# A nanobody against a MocB-like protein

The surface this nanobody covers, on a MocB-like protein from Eubacteriales, is made of helices and neighboring loops that mix hydrophobic and charged side chains. The binder, a 112-residue VHH, meets it with both CDR loops and framework.

Target sequence: MQRNIIRQFRLNKEENETLKRKAKLCCVTDSALIRMLILGFIPKPKPDKEFYDALRYLSSISNSLHQISAKANALNFVDVPKLEKELKNIEKLKDDLYSKYINPDRDDDKWR

Starting binder sequence: EVQLVESGGGLVQAGGSLRLSCVASGINASLDPMAWYRQPPGNERDWVATIFEGLTFYADSVKGRFTVSRDNAKNTLYLQMNSLEPEDTATYYCWDHDNNIWGQGTLVTVSS

Predicted complex (target, then binder):
Amino acid sequence: MQRNIIRQFRLNKEENETLKRKAKLCCVTDSALIRMLILGFIPKPKPDKEFYDALRYLSSISNSLHQISAKANALNFVDVPKLEKELKNIEKLKDDLYSKYINPDRDDDKWR
Amino acid sequence: EVQLVESGGGLVQAGGSLRLSCVASGINASLDPMAWYRQPPGNERDWVATIFEGLTFYADSVKGRFTVSRDNAKNTLYLQMNSLEPEDTATYYCWDHDNNIWGQGTLVTVSS
């Protein structure tokens, strides 16, 4: 979708400083932040590198447990159904953390 | 110029499968979180799935049925949709988080 429509408006000092600060915290441009807000998304501050590293560790653990589960099932010496349940719990935790801390929210209240 | 172009939408029967593509140009999409969103007719745009540096995340409504993937050499994002149901009917959009860029969308219609 092309962006070929230009709008101009004035900001006071506080408004401009707030726009710049929020855009920097979310690691997006000022115009990208404005477009998100117009579309009813509420962006979140970008988490630090350690949070992303934690998500990578969860993914790595899930992959390793999946491989262990497949091997254990072939050798028939662990409770595979219980292990599969814990794998699903780990995957759900990973998705929930992304949704809660990274994925923008919806502003469903204000502009209905 | 930065562009995202979706393709692969169409009419499919319930229980069927469809693969969507999103070709990025003007950016290296492998460095950014990339996502699929969908907008059902008359409704707001909802998150479906995200991929970032090999990590994948899914909304609860599509877990186990949809798979997001990426071909970095082709700068292309994919969404494999299996076990499609009428409630999956929507226009599907590709999104680049860091630049807040959307594609034009590709329509998926799932008939009962």
């Amino acid at each position: 979708m092309q962006r070929n429509i230009i709008r101009q408006f004035r900001l006071n000092k506080e408004e401009n400083e707030t726009l710049k600060r929020k855009a920097k915290l979310c690691c997006v441009t000022d115009s990208a932040l404005i477009r998100m807000l117009i579309l009813g998304f509420i962006p979140k501050p970008k988490p630090d590198k350690e949070f992303y590293d934690a998500l990578r560790y969860l993914s790595s653990i899930s992959n390793s447990l999946h491989q262990i589960s497949a091997k254990a099932n072939a050798l028939n010496f662990v409770d595979v159904p219980k292990l599969e349940k814990e794998l699903k719990n780990i995957e759900k935790l990973k998705d929930d953390l992304y949704s809660k801390y990274i994925n923008p929210d919806r502003d469903d209240d204000k502009w209905r | 110029e930065v562009q995202l172009v979706e393709s692969g939408g169409g009419l499919v029967q319930a229980g069927g499968s469809l693969r969507l593509s999103c070709v990025a140009s003007g950016i290296n999409a492998s460095l950014d979180p990339m996502a699929w969103y969908r907008q059902p007719p008359g409704n707001e745009r909802d998150w479906v799935a995200t991929i970032f540096e090999g990590l994948t995340f899914y909304a609860d409504s599509v877990k186990g049925r949809f798979t997001v993937s990426r071909d970095n050499a082709k700068n292309t994002l994919y969404l494999q949709m299996n076990s499609l149901e009428p409630e999956d009917t929507a226009t599907y959009y590709c999104w680049d988080h860091d630049n807040n860029i959307w594609g034009q969308g590709t329509l998926v219609t799932v008939s009962s």

Residues are numbered sequentially along each chain, not by an antibody scheme. All structures and binding changes here are computed, and none has been confirmed by measurement. Each design is made from, and compared with, the best one so far, called the parent.

## The CDR loops and the surface around target M36

Could F52→Y/I101→R cost the binder some of its grip on the target? Yes, the predicted grip loosens. In the parent, CDR2's F52 rests against target Y52 and CDR3's I101 grazes target R3, but the mutant cannot be placed reliably. An arginine near target R3 may be repelled, though this design cannot separate the two mutations.

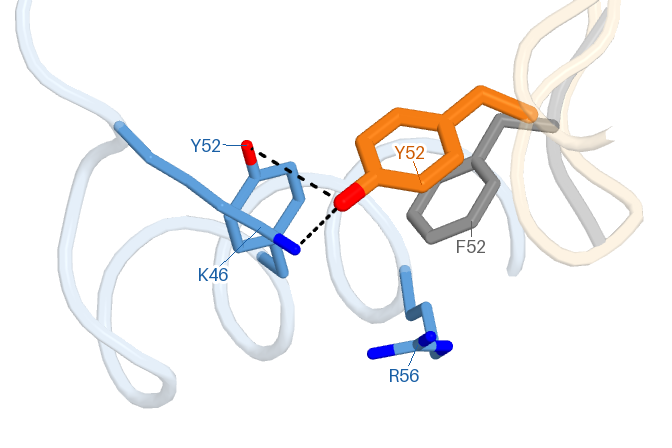
Binder F52→Y near target K46, Y52 and R56, with the old side chain gray, the new one orange and target residues blue. Here and below, any dashes link polar atoms that lie close in one sampled model; a bond that most other predictions lack is treated as absent in the text.

Is binding increased, decreased or unchanged by P33→E/H97→Y? Greatly increased, by prediction. In CDR1, P33 has no steady partner, whereas E33 forms a salt bridge with target K46. In CDR3, H97 only brushes target V28, M36 and I102, whereas Y97 packs against target V28, M36, K46 and P104 and hydrogen-bonds to the backbone of target C26.

Charge pairing and fuller packing appear to outweigh the loss of hydrogen bonds from binder Y37 and N100 to target N103 and A32, respectively, and of binder W102's contact with target L39. Neither mutation can take sole credit, and both are carried forward in the new parent.

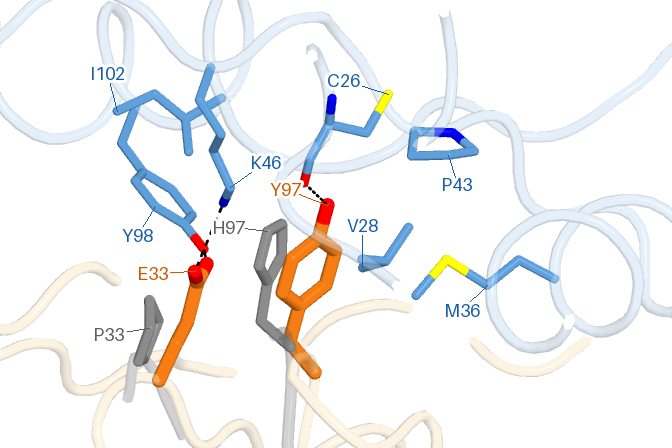
Binder P33→E/H97→Y with target C26, V28, M36, K46 and I102.

Does N100→W impair binding to the target? Yes, modelled binding is impaired. CDR3's N100 touches target M36 and makes a backbone hydrogen bond to target R3. Tryptophan covers target V28, A32 and M36 but gives up that bond. Binder N99 also loses its bond to target R3 and binder Y97 leaves target M36, although binder E44 gains packing against target R106. The bulky ring may unsettle its neighbors in the loop.

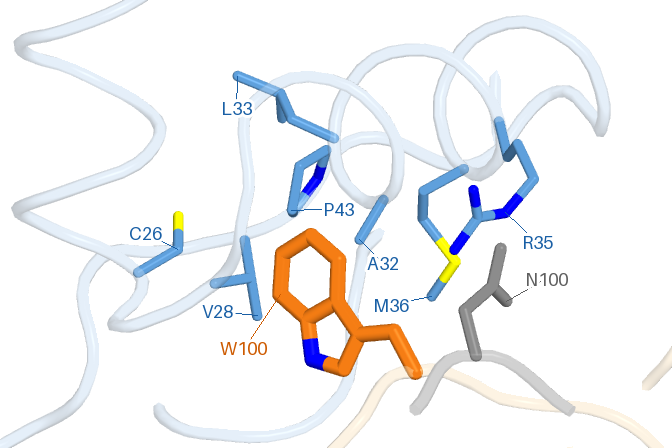
Binder N100→W with target V28, A32, R35 and M36.

Could Y97→G loosen the binder's hold? Yes, the computed hold is far weaker. Binder Y97 lies across target V28, M36, K46 and P104, and with glycine no dependable binding arrangement emerges. Losing both ring and hydroxyl probably empties this patch, and glycine may also make CDR3 floppier.

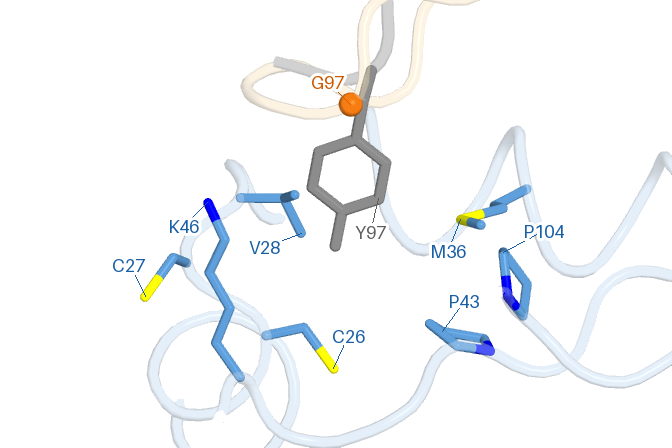
Binder Y97→G with target C26, V28, M36, K46 and P104.

## Around target Y98 and P104

Does T50→Y raise binding, lower it or leave it unchanged? It lowers predicted binding sharply. CDR2's T50 both packs against and hydrogen-bonds to target Y98, while the mutant has no convincing fit. Tyrosine keeps a hydroxyl but carries it much farther out, on a ring that probably crowds this spot.

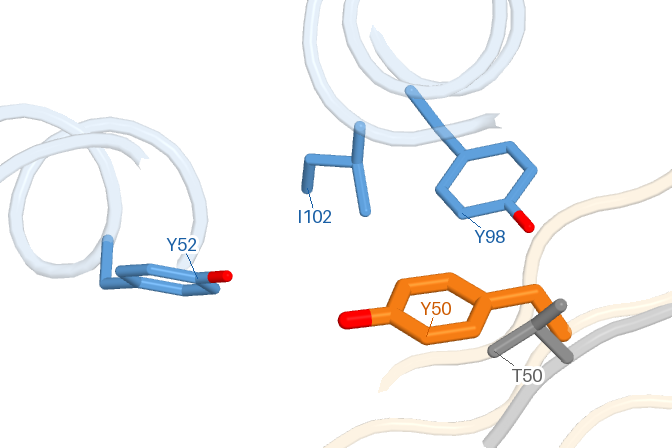
Binder T50→Y with target Y52, Y98 and I102.

Does W95→F impair binding? Yes, binding is expected to suffer severely. CDR3's W95 sits against target M36 and P104, and with phenylalanine the binder's placement becomes uncertain. The smaller ring may be unable to span the same surface.

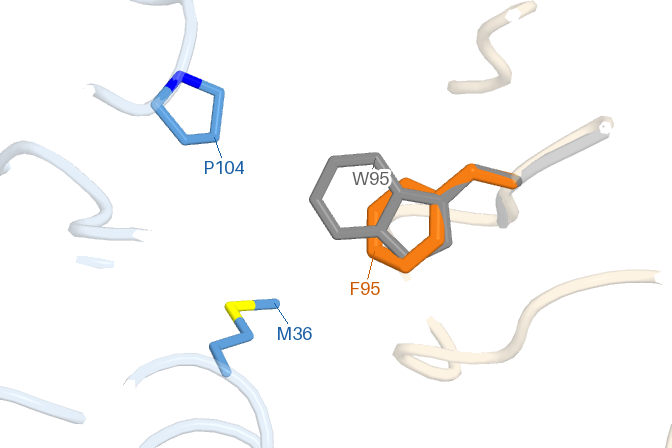
Binder W95→F, laid onto the parent's pose, with target M36 and P104.

Could Y97→K cost the binder some grip? Yes, the modelled grip loosens. Lysine hydrogen-bonds to the backbone of target I102 but keeps neither tyrosine's packing nor its bond to target C26. Binder Y37 regains its hydrogen bond to target N103, yet binder E33 loses its salt bridge to target K46, and binder R45 its backbone bond to target R106. A flexible, positive chain seems a poor substitute for a ring beside target K46.

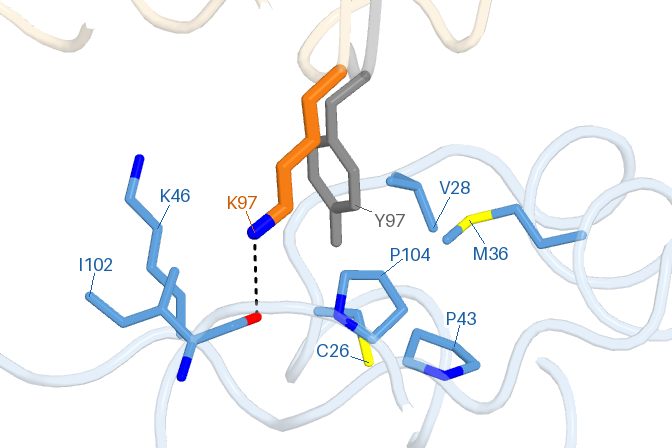
Binder Y97→K with target C26, M36, K46, I102 and P104.

## The target's helices and nearby charges

How does E33→F/L55→I leave binding: increased, decreased or unchanged? Greatly decreased, by computation. In the parent, binder E33 pairs with target K46, and CDR2's L55 leans on the target's own L55 and R56. The mutant gives no trustworthy complex. Phenylalanine cannot form the salt bridge and isoleucine branches closer to the backbone, so either or both could be responsible.

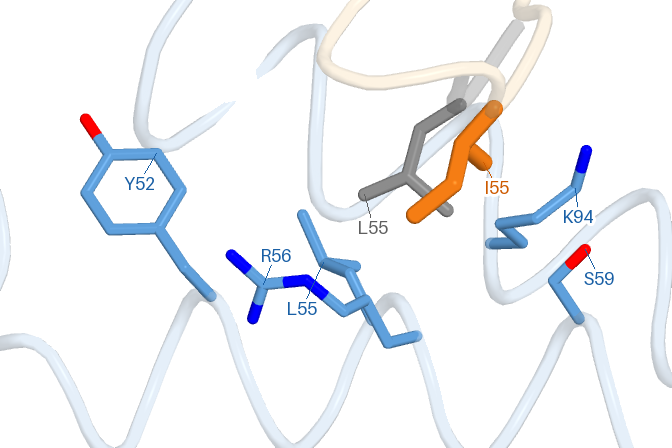
Binder L55→I with target Y52, L55, R56, S59 and K94.

Does N100→R weaken binding? Yes, predicted binding is much weaker. Binder N100 contacts target R3 and M36, while the arginine's contacts cannot be assigned with confidence. With target R3 and R35 nearby, a long, positive side chain is plausibly repelled.

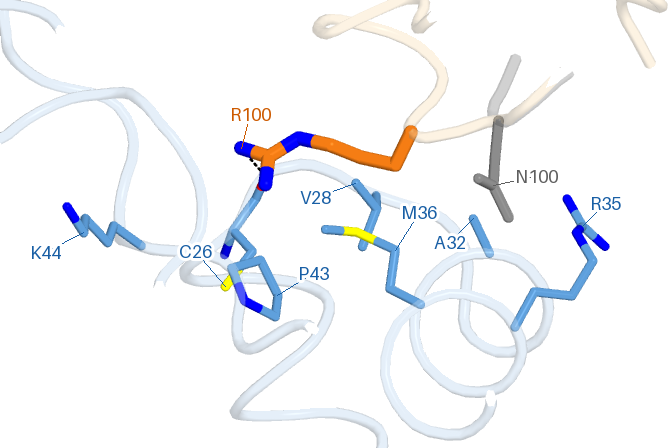
Binder N100→R with target V28, A32, R35 and M36.

Could F57→N take away some of the binder's grip? Yes, the expected grip loosens greatly. CDR2's F57 nestles against target L55, K94 and Y98, and the asparagine design finds no well-defined position. A small polar amide is unlikely to replace the ring's broad nonpolar contact.

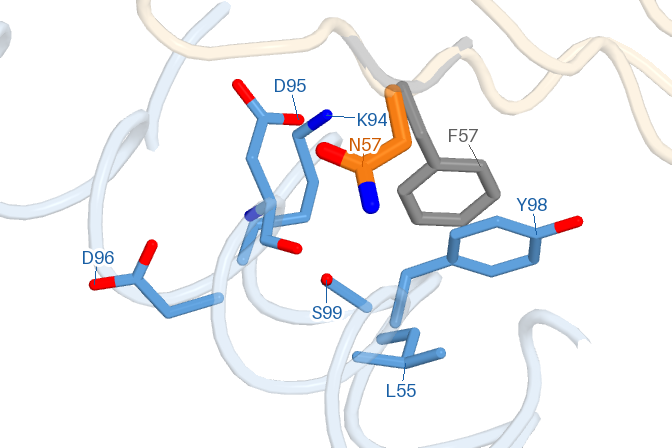
Binder F57→N, laid onto the parent's pose, with target L55, K94 and Y98.

Does binding rise, fall or stay level with L55→F? It falls steeply in the model. Binder L55 fits against target L55 and R56, but the phenylalanine design cannot be positioned with confidence. This stretch of helix may have room for leucine and not for a wider, rigid ring.

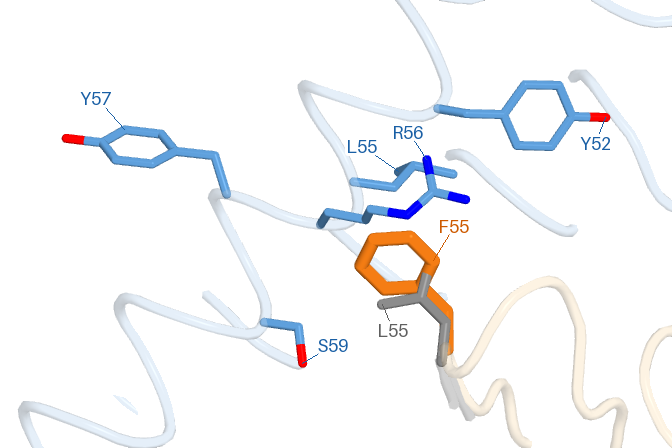
Binder L55→F, laid onto the parent's pose, with target Y52, L55, R56 and S59.

## The CDR2 and CDR3 contact patches

Does F52→Y on its own impair binding? No, predicted binding is left about the same, and the parent is kept. Either ring packs against target Y52, and binder E53 adds a backbone hydrogen bond to target R56 with no clear benefit. This points to I101→R as the likelier problem in F52→Y/I101→R, although the parents differ.

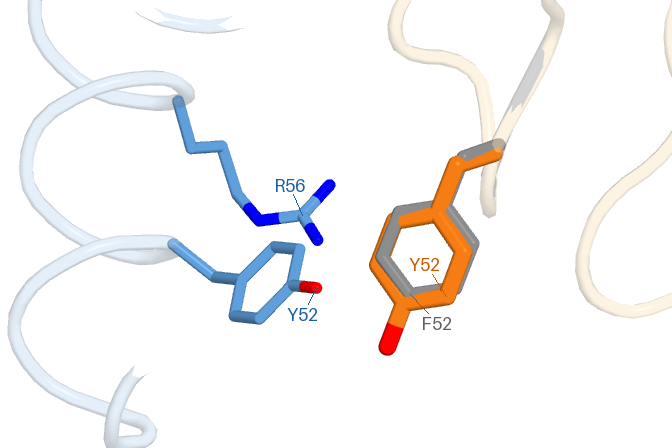
Binder F52→Y with target Y52 and R56.

Could Y97→D cost the binder some of its hold? Yes, the computed hold weakens drastically. Tyrosine's packing and its bond to target C26 give way to a complex too uncertain to interpret. Aspartate might seem a match for target K46, but it is probably too short and polar for target V28, M36 and P104. Together with glycine and lysine, it suggests that the ring matters here.

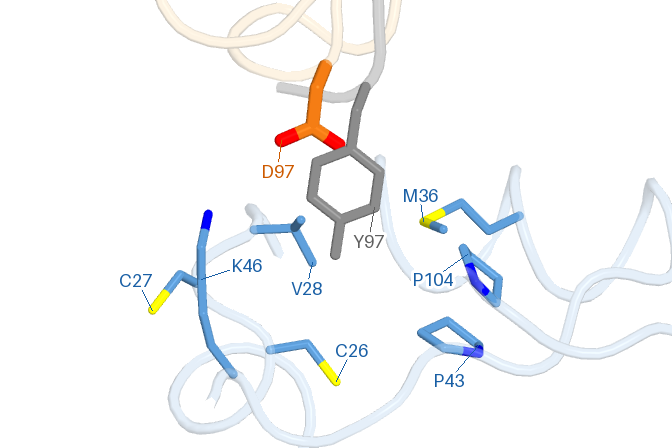
Binder Y97→D with target C26, V28, M36, K46 and P104.

Is binding increased, decreased or unchanged by F52→L? Increased, according to the prediction, and this design becomes the parent. Leucine rests on target Y52 just as phenylalanine does, while binder N99 loses its backbone hydrogen bond to target R3. These contacts do not explain the gain.

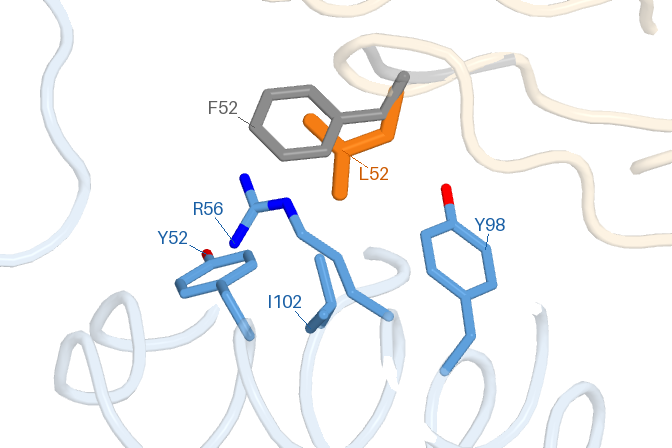
Binder F52→L with target Y52, R56, Y98 and I102.

Does Y58→H/W95→Y impair binding? Yes, modelled binding is badly impaired. In the parent, CDR2's Y58 makes a backbone hydrogen bond to target D95 and binder W95 meets target M36 and P104. No reliable arrangement appears for the mutant. Given the result of W95→F, losing tryptophan may be enough, but the share due to Y58→H is unknown.

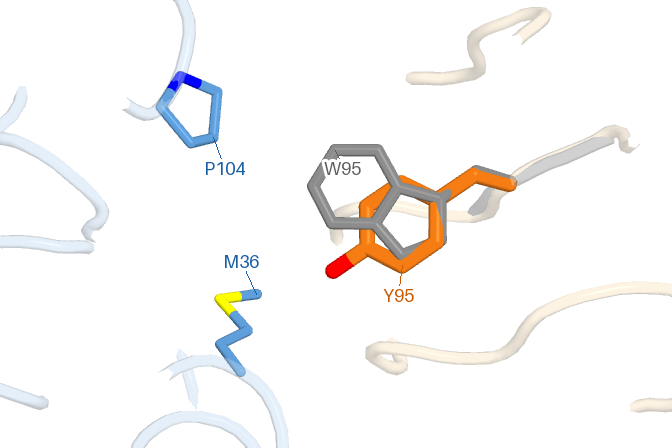
Binder W95→Y, laid onto the parent's pose, with target M36 and P104.

Could N100→D cost the binder some of its grip? No, the predicted grip tightens, and the mutation is kept. Like asparagine in this parent, aspartate packs against target A32 and M36 and makes a backbone hydrogen bond to target R3. It also forms salt bridges with target R3 and R35. Elsewhere, binder E33 gains a hydrogen bond to target Y98, and binder W95 reaches target F41. The likely advantage is a complementary charge in nearly the same shape, which neither tryptophan nor arginine offers.

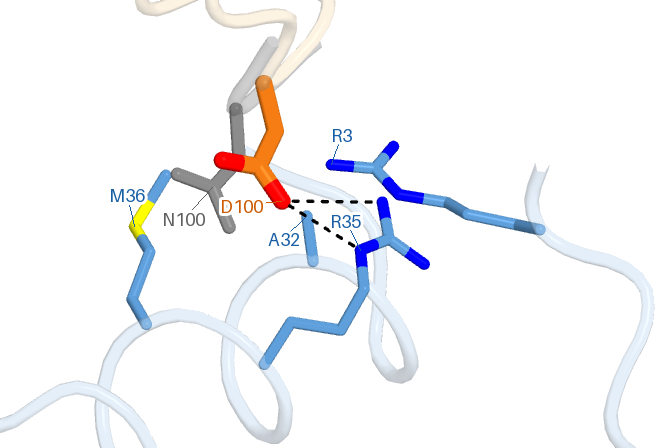
Binder N100→D with target R3, A32, R35 and M36.

## The whole interface

The best design overall carries P33→E/F52→L/H97→Y/N100→D. It is predicted to bind far better than the starting nanobody, and its interface is modelled with confidence.

Final binder sequence: EVQLVESGGGLVQAGGSLRLSCVASGINASLDEMAWYRQPPGNERDWVATILEGLTFYADSVKGRFTVSRDNAKNTLYLQMNSLEPEDTATYYCWDYDNDIWGQGTLVTVSS

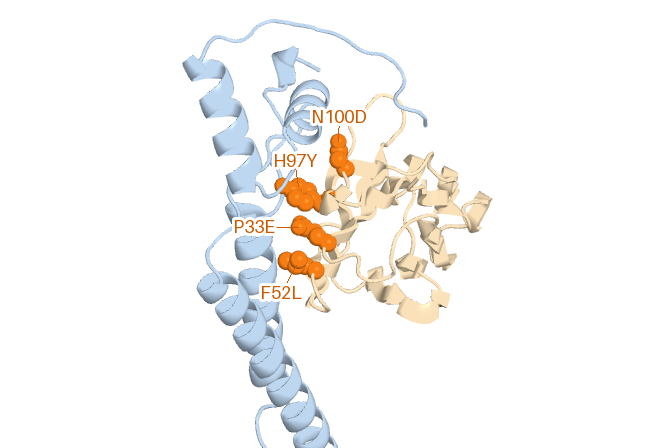
The final complex, with the target pale blue, the binder pale orange and the side chains that differ from the start as orange spheres.

In CDR3, the predictions favor tryptophan at 95 and tyrosine at 97 to cover the hydrophobic surface around target M36 and P104. They favor acidic side chains alongside, with binder D100 facing target R3 and R35, and binder E33 facing target K46, although the glutamate is never tested alone.

In CDR2, they favor a small threonine at 50 against target Y98, leucines at 52 and 55 along the helix bearing target Y52 and R56, and phenylalanine at 57 against target L55, K94 and Y98. The binder's framework adds aromatic packing through Y37, W47 and W102 and salt bridges through E44, D60 and K63, none of which is varied here.

The predicted changes to avoid in the binder are extra bulk at 50, 55 or 100, a smaller ring at 95, loss of the ring at 57 or 97, and positive charge at 100 and probably 101.